Engineer: Which surface of the gliding motility lipoprotein GldH does this 77-residue helical minibinder cover?

The bacterial target is: MVNNLFRILIFLIIMISCNEKKLIDKFKDFDQRGWISNTPSIFNFSTKDLDYITNVSLRIKYDIEYPYQNLYYNFNILDSIDTIVKKELNEMILFDEINGKPLGSGISKTFILDEKIIENLTLKKNSSFSIHIYQKMREKNLIGIKSIGVLVKKN

The starting binder is: NEEARKKYEELIEKAKEGIKEVEEGGDIEELVDIRKSIVLDSMALKKATAGDEDLEEVKKELSALLKEFREKLKEMQ

Predicted complex (target, then binder):
Amino acid sequence: MVNNLFRILIFLIIMISCNEKKLIDKFKDFDQRGWISNTPSIFNFSTKDLDYITNVSLRIKYDIEYPYQNLYYNFNILDSIDTIVKKELNEMILFDEINGKPLGSGISKTFILDEKIIENLTLKKNSSFSIHIYQKMREKNLIGIKSIGVLVKKN
Amino acid sequence: NEEARKKYEELIEKAKEGIKEVEEGGDIEELVDIRKSIVLDSMALKKATAGDEDLEEVKKELSALLKEFREKLKEMQ
Repeated sequence: MVNNLFRILIFLIIMISCNEKKLIDKFKDFDQRGWISNTPSIFNFSTKDLDYITNVSLRIKYDIEYPYQNLYYNFNILDSIDTIVKKELNEMILFDEINGKPLGSGISKTFILDEKIIENLTLKKNSSFSIHIYQKMREKNLIGIKSIGVLVKKN
Repeated sequence: NEEARKKYEELIEKAKEGIKEVEEGGDIEELVDIRKSIVLDSMALKKATAGDEDLEEVKKELSALLKEFREKLKEMQ
């Protein structure tokens, strides 16, 4: 009886482990110089021998002391030949526009906000991709964004 | 600080004009960019006038208008 429960538990653990479908789940931290204008945050990833249908999320870790309520950004995805996604004039709201409360998850001084920005993006098999993200806040050195991350996940 | 108040009032008028243009069916991509310009100018002005309690009314009015502008643009997309 105890051996059968242990076997069931091991089987469930194995089943959970086999279902993870993340192509990239990464953050890049900014140092004390901040996020430099005209310098993209770059995330590289590849597909294997299957086409993927994916969702793309942008993740922002930001400080309570970040001086703005929003973040303007450009978000591009390139393959080896061309730009396959070009999203400009994007705005992520980081603090409530009226009451100023942080909209990200956190307790004290640092908050994280996760936003799905692209749904059902087809990525061809055996391909390499590069995600380029620029801040567009008119700051040469944008201070208060701790890190920026991308999640590309199979549907 | 009379000069700062005038700058806030100019941004308020630009935001009101932008909202009107959305309602009249203006070019949405151009209006998104116009709103972005107003938001960024507002941020620079708020930074320069931090702690000035005499300007709180115009700051709140501008913030409310920029929220309305964003919401109307979203409705048209």

Analyst: It covers a patch of strands and loops. The target offers the rings of Y68 and Y72, hydrophobic L89, I93, I98 and M137, acidic E91 and E97, and basic R138. The binder's second helix makes most of the contacts, helped by the third. All structures and binding effects here are computed, so they are presumably reasonable guesses rather than measurements.

Engineer: Call the best design so far the template. In the first round, binder D41 forms a salt bridge with target R138, and binder K67 rests against target E97 and I98. Would you expect D41L with K67L to help engagement?

Analyst: No, it should hinder engagement severely. The variant has no reliable predicted pose. Both leucines remove a charge that complements the target, a plausible cost, though their effects can't be separated here.

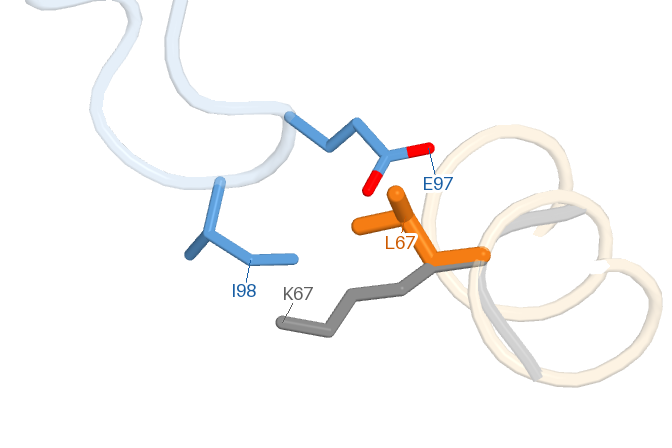
K67L overlaid on the earlier pose, with the old side chain gray, the new one orange, and target E97 and I98 blue. Throughout, dashed lines are the polar contacts of just the one model drawn; the discussion ignores those that don't recur across predictions.

Engineer: Binder K36, in helix 2, leans on target Y72, while A50, in a binder loop, has no steady contact. Your verdict on K36L with A50E: tighter, looser or the same?

Analyst: Looser, by prediction. The binder's placement becomes uncertain, so the contacts can't tell us which mutation is responsible.

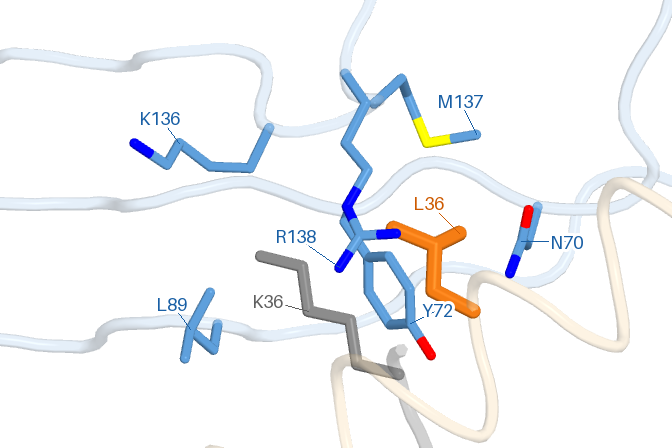
K36L among target N70, Y72, L89, K136, M137 and R138.

Engineer: Would D41G alone, replacing the aspartate paired with target R138, be preferred over the template?

Analyst: No, the template is predicted to bind better. No dependable pose emerges. Glycine can't form the salt bridge and also tends to destabilize helices, so either effect could contribute.

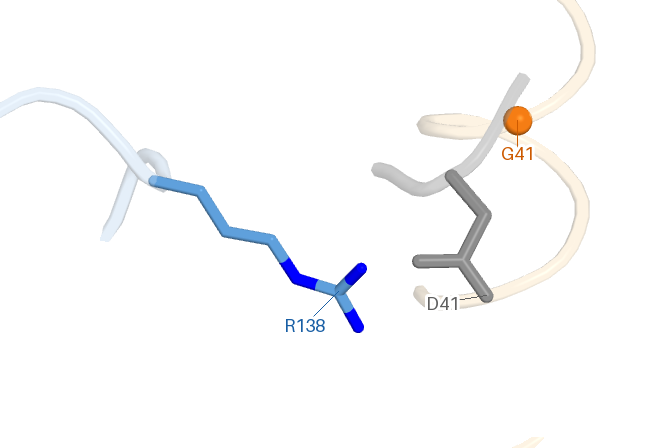
D41G beside target R138.

Engineer: Say what K36E, reversing the charge that lies against target Y72, does to the interaction.

Analyst: It loosens the modelled interaction greatly, leaving no clear bound arrangement. Glutamate has a shorter hydrocarbon stretch than lysine, and its carboxylate is probably a poor partner for an aromatic face.

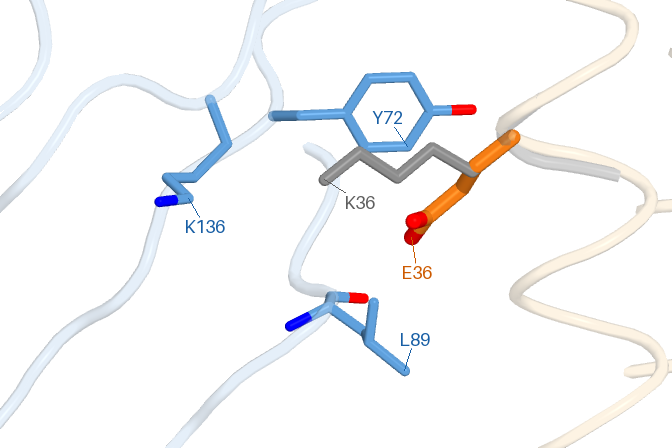
K36E overlaid on the earlier pose, near target Y72, L89 and K136.

Engineer: What happens to affinity when K67E replaces the lysine touching target E97 and I98?

Analyst: Predicted affinity falls. There is no trustworthy pose to inspect, but a negative charge next to target E97 would probably be repelled.

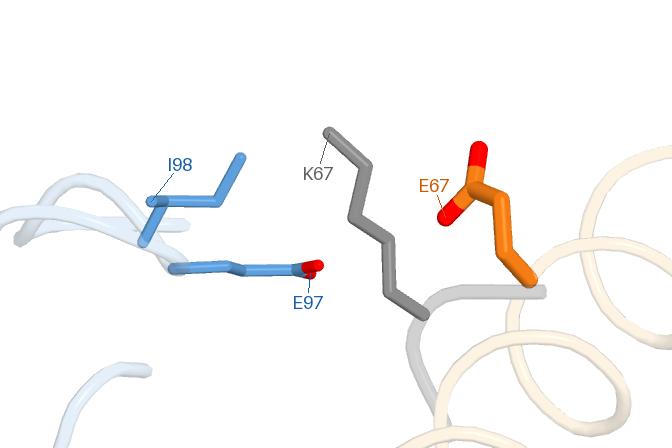
K67E with target E97 and I98.

Engineer: Back to the lysine on target Y72. Would you expect K36L to help on its own?

Analyst: No, it should hinder engagement badly, and the pose is unresolved. Leucine is therefore unfavorable even without A50E. Hydrophobicity alone seems insufficient here, perhaps because a short, branched side chain lacks the reach or shape.

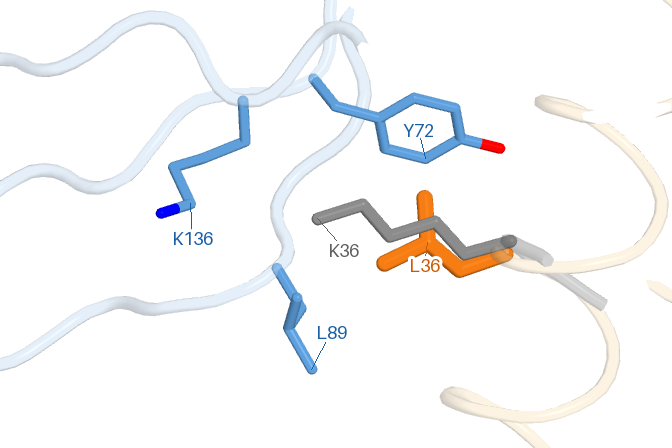
K36L with target Y72, L89 and K136.

Engineer: Binder R35 hydrogen-bonds to target Y72 and forms salt bridges with target E91 and E97, while binder D41 pairs with target R138. Would R35H with D41H be preferred over the template?

Analyst: No, the template, still the starting design, is expected to bind far better. The variant can't be placed with confidence. Histidine is mostly neutral, so it probably replaces neither charge.

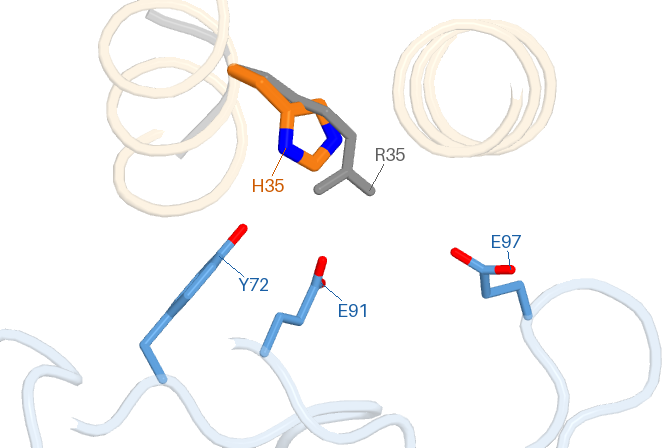
R35H overlaid on the earlier pose, near target Y72, E91 and E97.

Engineer: Say what K36Y, putting tyrosine where lysine meets target Y72, does to the interaction.

Analyst: It tightens the predicted interaction greatly. Binder Y36 lies against target Y72, L89 and K136 and hydrogen-bonds to the backbone of K136. A flat ring with a polar tip seems to supply a combination that lysine, leucine and glutamate lack. Binder V32 loses its packing with target L89, and binder K67 with target I98, but this variant becomes the template.

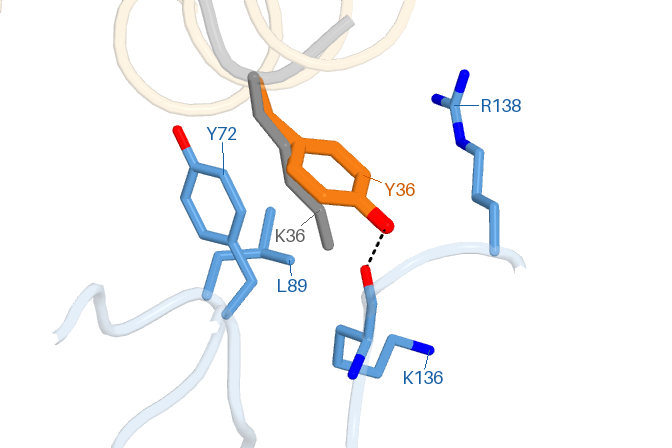
K36Y among target Y72, L89, K136 and R138.

Engineer: Binder K46, in helix 2, only grazes target Q69. What happens to affinity with K46A?

Analyst: Computed affinity falls sharply, and the binder has no settled placement. So faint a contact doesn't explain a loss that large.

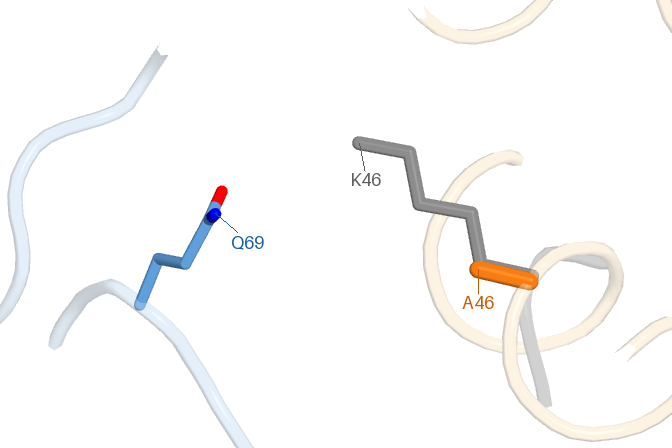
K46A overlaid on the earlier pose, beside target Q69.

Engineer: Binder Y36 engages target Y72, L89 and K136, and binder M43, further along helix 2, sits against target Y68 and M137. Would you expect Y36W with M43Q to help?

Analyst: No, it should hinder engagement greatly. The pose shifts: W36 meets target Y72, M137 and R138 without the backbone hydrogen bond, while Q43 touches target Y68 and hydrogen-bonds to target N70. Binder V39 leaves target Y72, although binder V32 regains target L89 and binder S63 bonds to the backbone of target E97. The bulkier tryptophan may displace the helix, but this round doesn't isolate it.

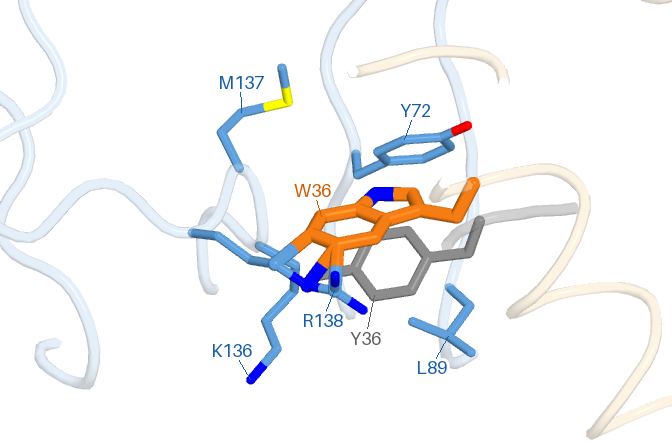
Y36W among target Y72, L89, K136, M137 and R138.

Engineer: In binder helix 2, S37 brushes target R138 and L40 presses against it. Is binding tighter, looser or the same with S37P and L40F?

Analyst: Far looser in the prediction, with no credible pose. Proline breaks a helix's backbone hydrogen bonding and may distort the main binding helix, though the larger phenylalanine could contribute too.

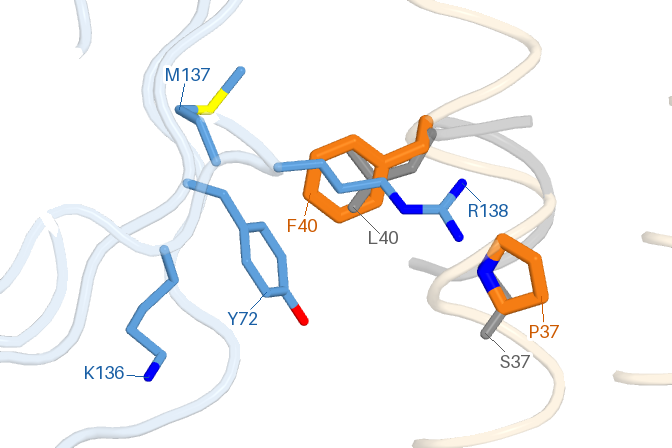
S37P and L40F with target Y72, K136, M137 and R138.

Engineer: Binder D33, in helix 2, hardly reaches target L89. Binder R70, in helix 3, lies on target I93 and forms a salt bridge with target E97. Would D33F with R70H be preferred?

Analyst: No, the template should bind far better. The variant's contacts are uncertain. Histidine lacks arginine's reach and dependable charge, which may cost the salt bridge, but D33F can't be cleared.

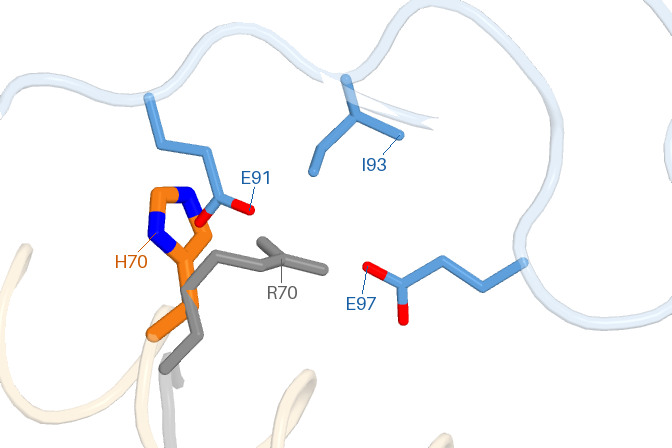
R70H near target E91, I93 and E97.

Engineer: Binder S63, also in helix 3, skims target E97, the acid that binder R70 pairs with. Say what S63D with R70L does to the interaction.

Analyst: It is predicted to loosen it greatly, and no firm pose remains. Adding an acid near target E97 while removing a positive partner probably turns attraction into repulsion.

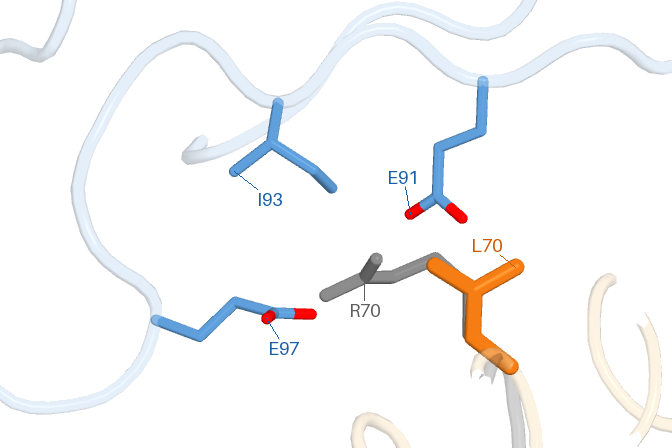
R70L overlaid on the earlier pose, near target E91, I93 and E97.

Engineer: Binder E9, in helix 1, has no lasting target contact, and binder M43 touches target Y68 and M137. What happens to affinity with E9K and M43Q?

Analyst: Predicted affinity rises sharply, and both mutations enter the template. K9 has no steady contact either. Q43 gives up target M137, keeps Y68 and gains a hydrogen bond to target N70. Glutamine's amide suits an asparagine partner, making it the likelier cause, though it isn't isolated. This also casts suspicion on tryptophan in the earlier pairing with M43Q.

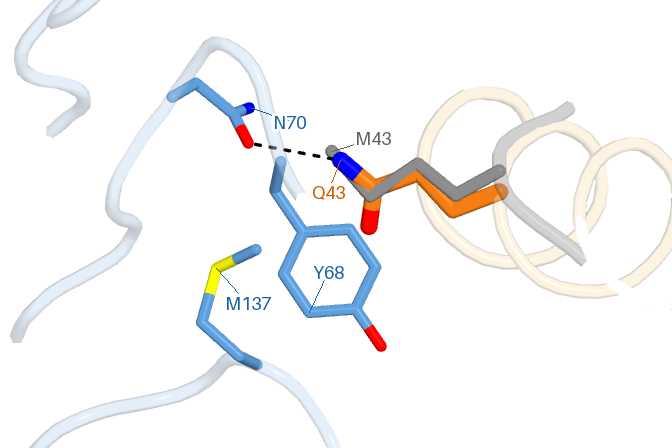
M43Q with target Y68, N70 and M137.

Engineer: Would you expect K9E, reverting that noncontacting position, to help together with D33E, at the fringe of target L89?

Analyst: No, predicted engagement seems unaffected. The longer E33 now rests on target L89 with no net benefit. Unless the two mutations cancel, the charge at binder position 9 matters little, which again points to Q43. The template keeps K9 and D33.

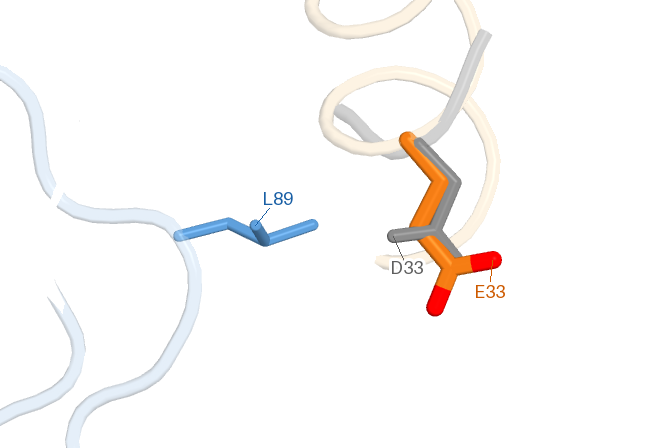
D33E beside target L89.

Engineer: Binder V39 and L40 both contact target Y72, and L40 also meets target R138. Your verdict on V39T with L40F?

Analyst: Looser, as modelled. T39 adds a hydrogen bond to target Y72, F40 adds contact with target M137, and binder Y36 reaches target R138. However, binder D41 loses its salt bridge to R138, and binder Q43 its hydrogen bond to target N70. The new contacts apparently don't repay those losses.

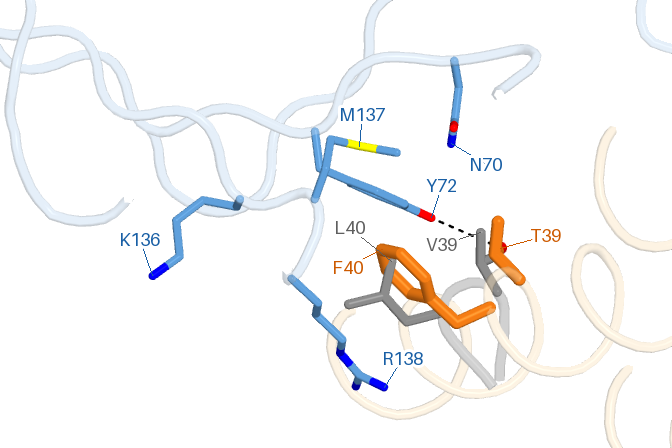
V39T and L40F among target N70, Y72, K136, M137 and R138.

Engineer: Binder R35 now bonds with target Y72 and E91, while binder Y36 contacts target Y72 and L89 and bonds to the target backbone at K136. Would R35A with Y36F be preferred over the template?

Analyst: No, the template is predicted to bind far better. The variant finds no convincing pose. Alanine lacks arginine's charged group and phenylalanine lacks tyrosine's hydroxyl, so two polar anchors presumably go at once. Their separate costs are unknown.

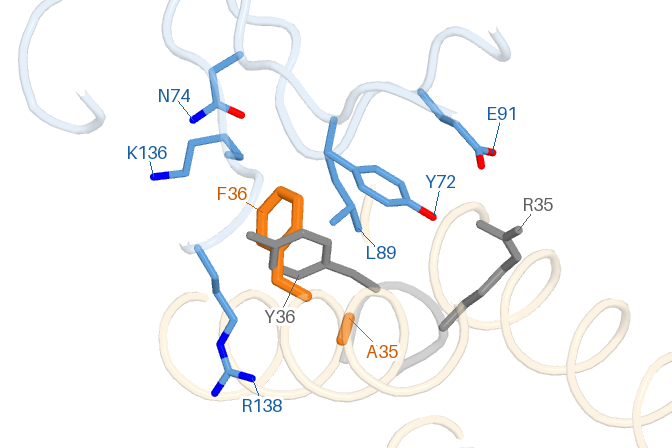
R35A and Y36F with target Y72, N74, L89, E91, K136 and R138.

Engineer: Binder V32, in helix 2, has only a marginal contact with target L89. Say what V32K does to the interaction.

Analyst: Nothing notable; the computed interaction holds. K32 hydrogen-bonds to the backbone of target E88, but a bond at the rim may be worth little more than one to water. The template keeps valine.

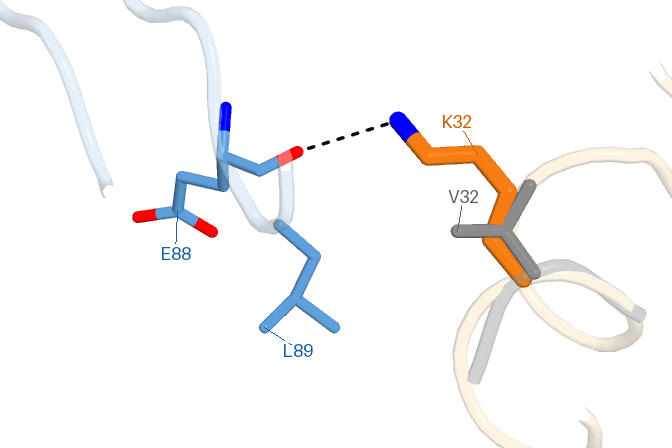
V32K near target E88 and L89.

Engineer: Binder A44, in helix 2, has no steady partner, and binder K67 lies against target E97. What happens to affinity with A44D and K67R?

Analyst: Predicted affinity rises, and both are carried forward. D44 forms a salt bridge with target R138, R67 stays against target E97, and binder K47 gains a hydrogen bond to target Y68. Another acid beside R138 is a plausible reason, and arginine preserves the positive charge near E97, but neither mutation can be credited alone.

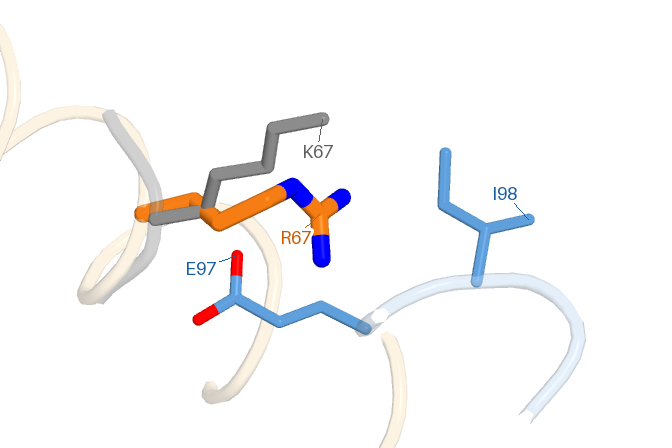
K67R with target E97 and I98.

Engineer: Which design is best overall?

Analyst: That one, carrying E9K, K36Y, M43Q, A44D and K67R. It is predicted to bind far better than the start, with a confidently modelled interface.

Its sequence is: NEEARKKYKELIEKAKEGIKEVEEGGDIEELVDIRYSIVLDSQDLKKATAGDEDLEEVKKELSALLREFREKLKEMQ

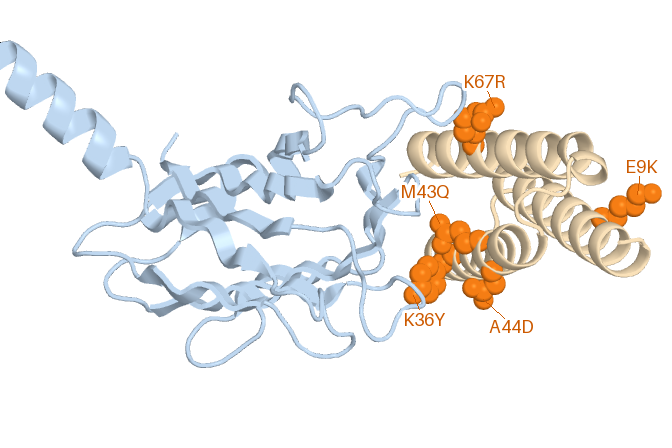
The final complex, with the target pale blue, the binder pale orange and the side chains that differ from the start as orange spheres.

Engineer: So what does this target want from a binder?

Analyst: The predictions favor a helix that combines packing with well-placed hydrogen bonds. The clearest preference is tyrosine at binder position 36, against target Y72 and L89 and bonded to the backbone of target K136. Binder V39 and L40 add aliphatic packing on Y72, and glutamine at 43 appears to suit target Y68 and N70.

Around that center, they favor complementary charges: binder D41 and D44 for target R138, binder R35 for target E91, binder K47 for target E139, and binder R67 and R70 beside target E97. Binder K46 is worth keeping too, for reasons the contacts don't reveal.

They disfavor leucine or glutamate at binder position 36, glycine at 41 and glutamate at 67. With less certainty, because the mutations came in pairs, they also argue against tryptophan at 36, phenylalanine at 40, proline within helix 2, and giving up the arginines at 35 and 70.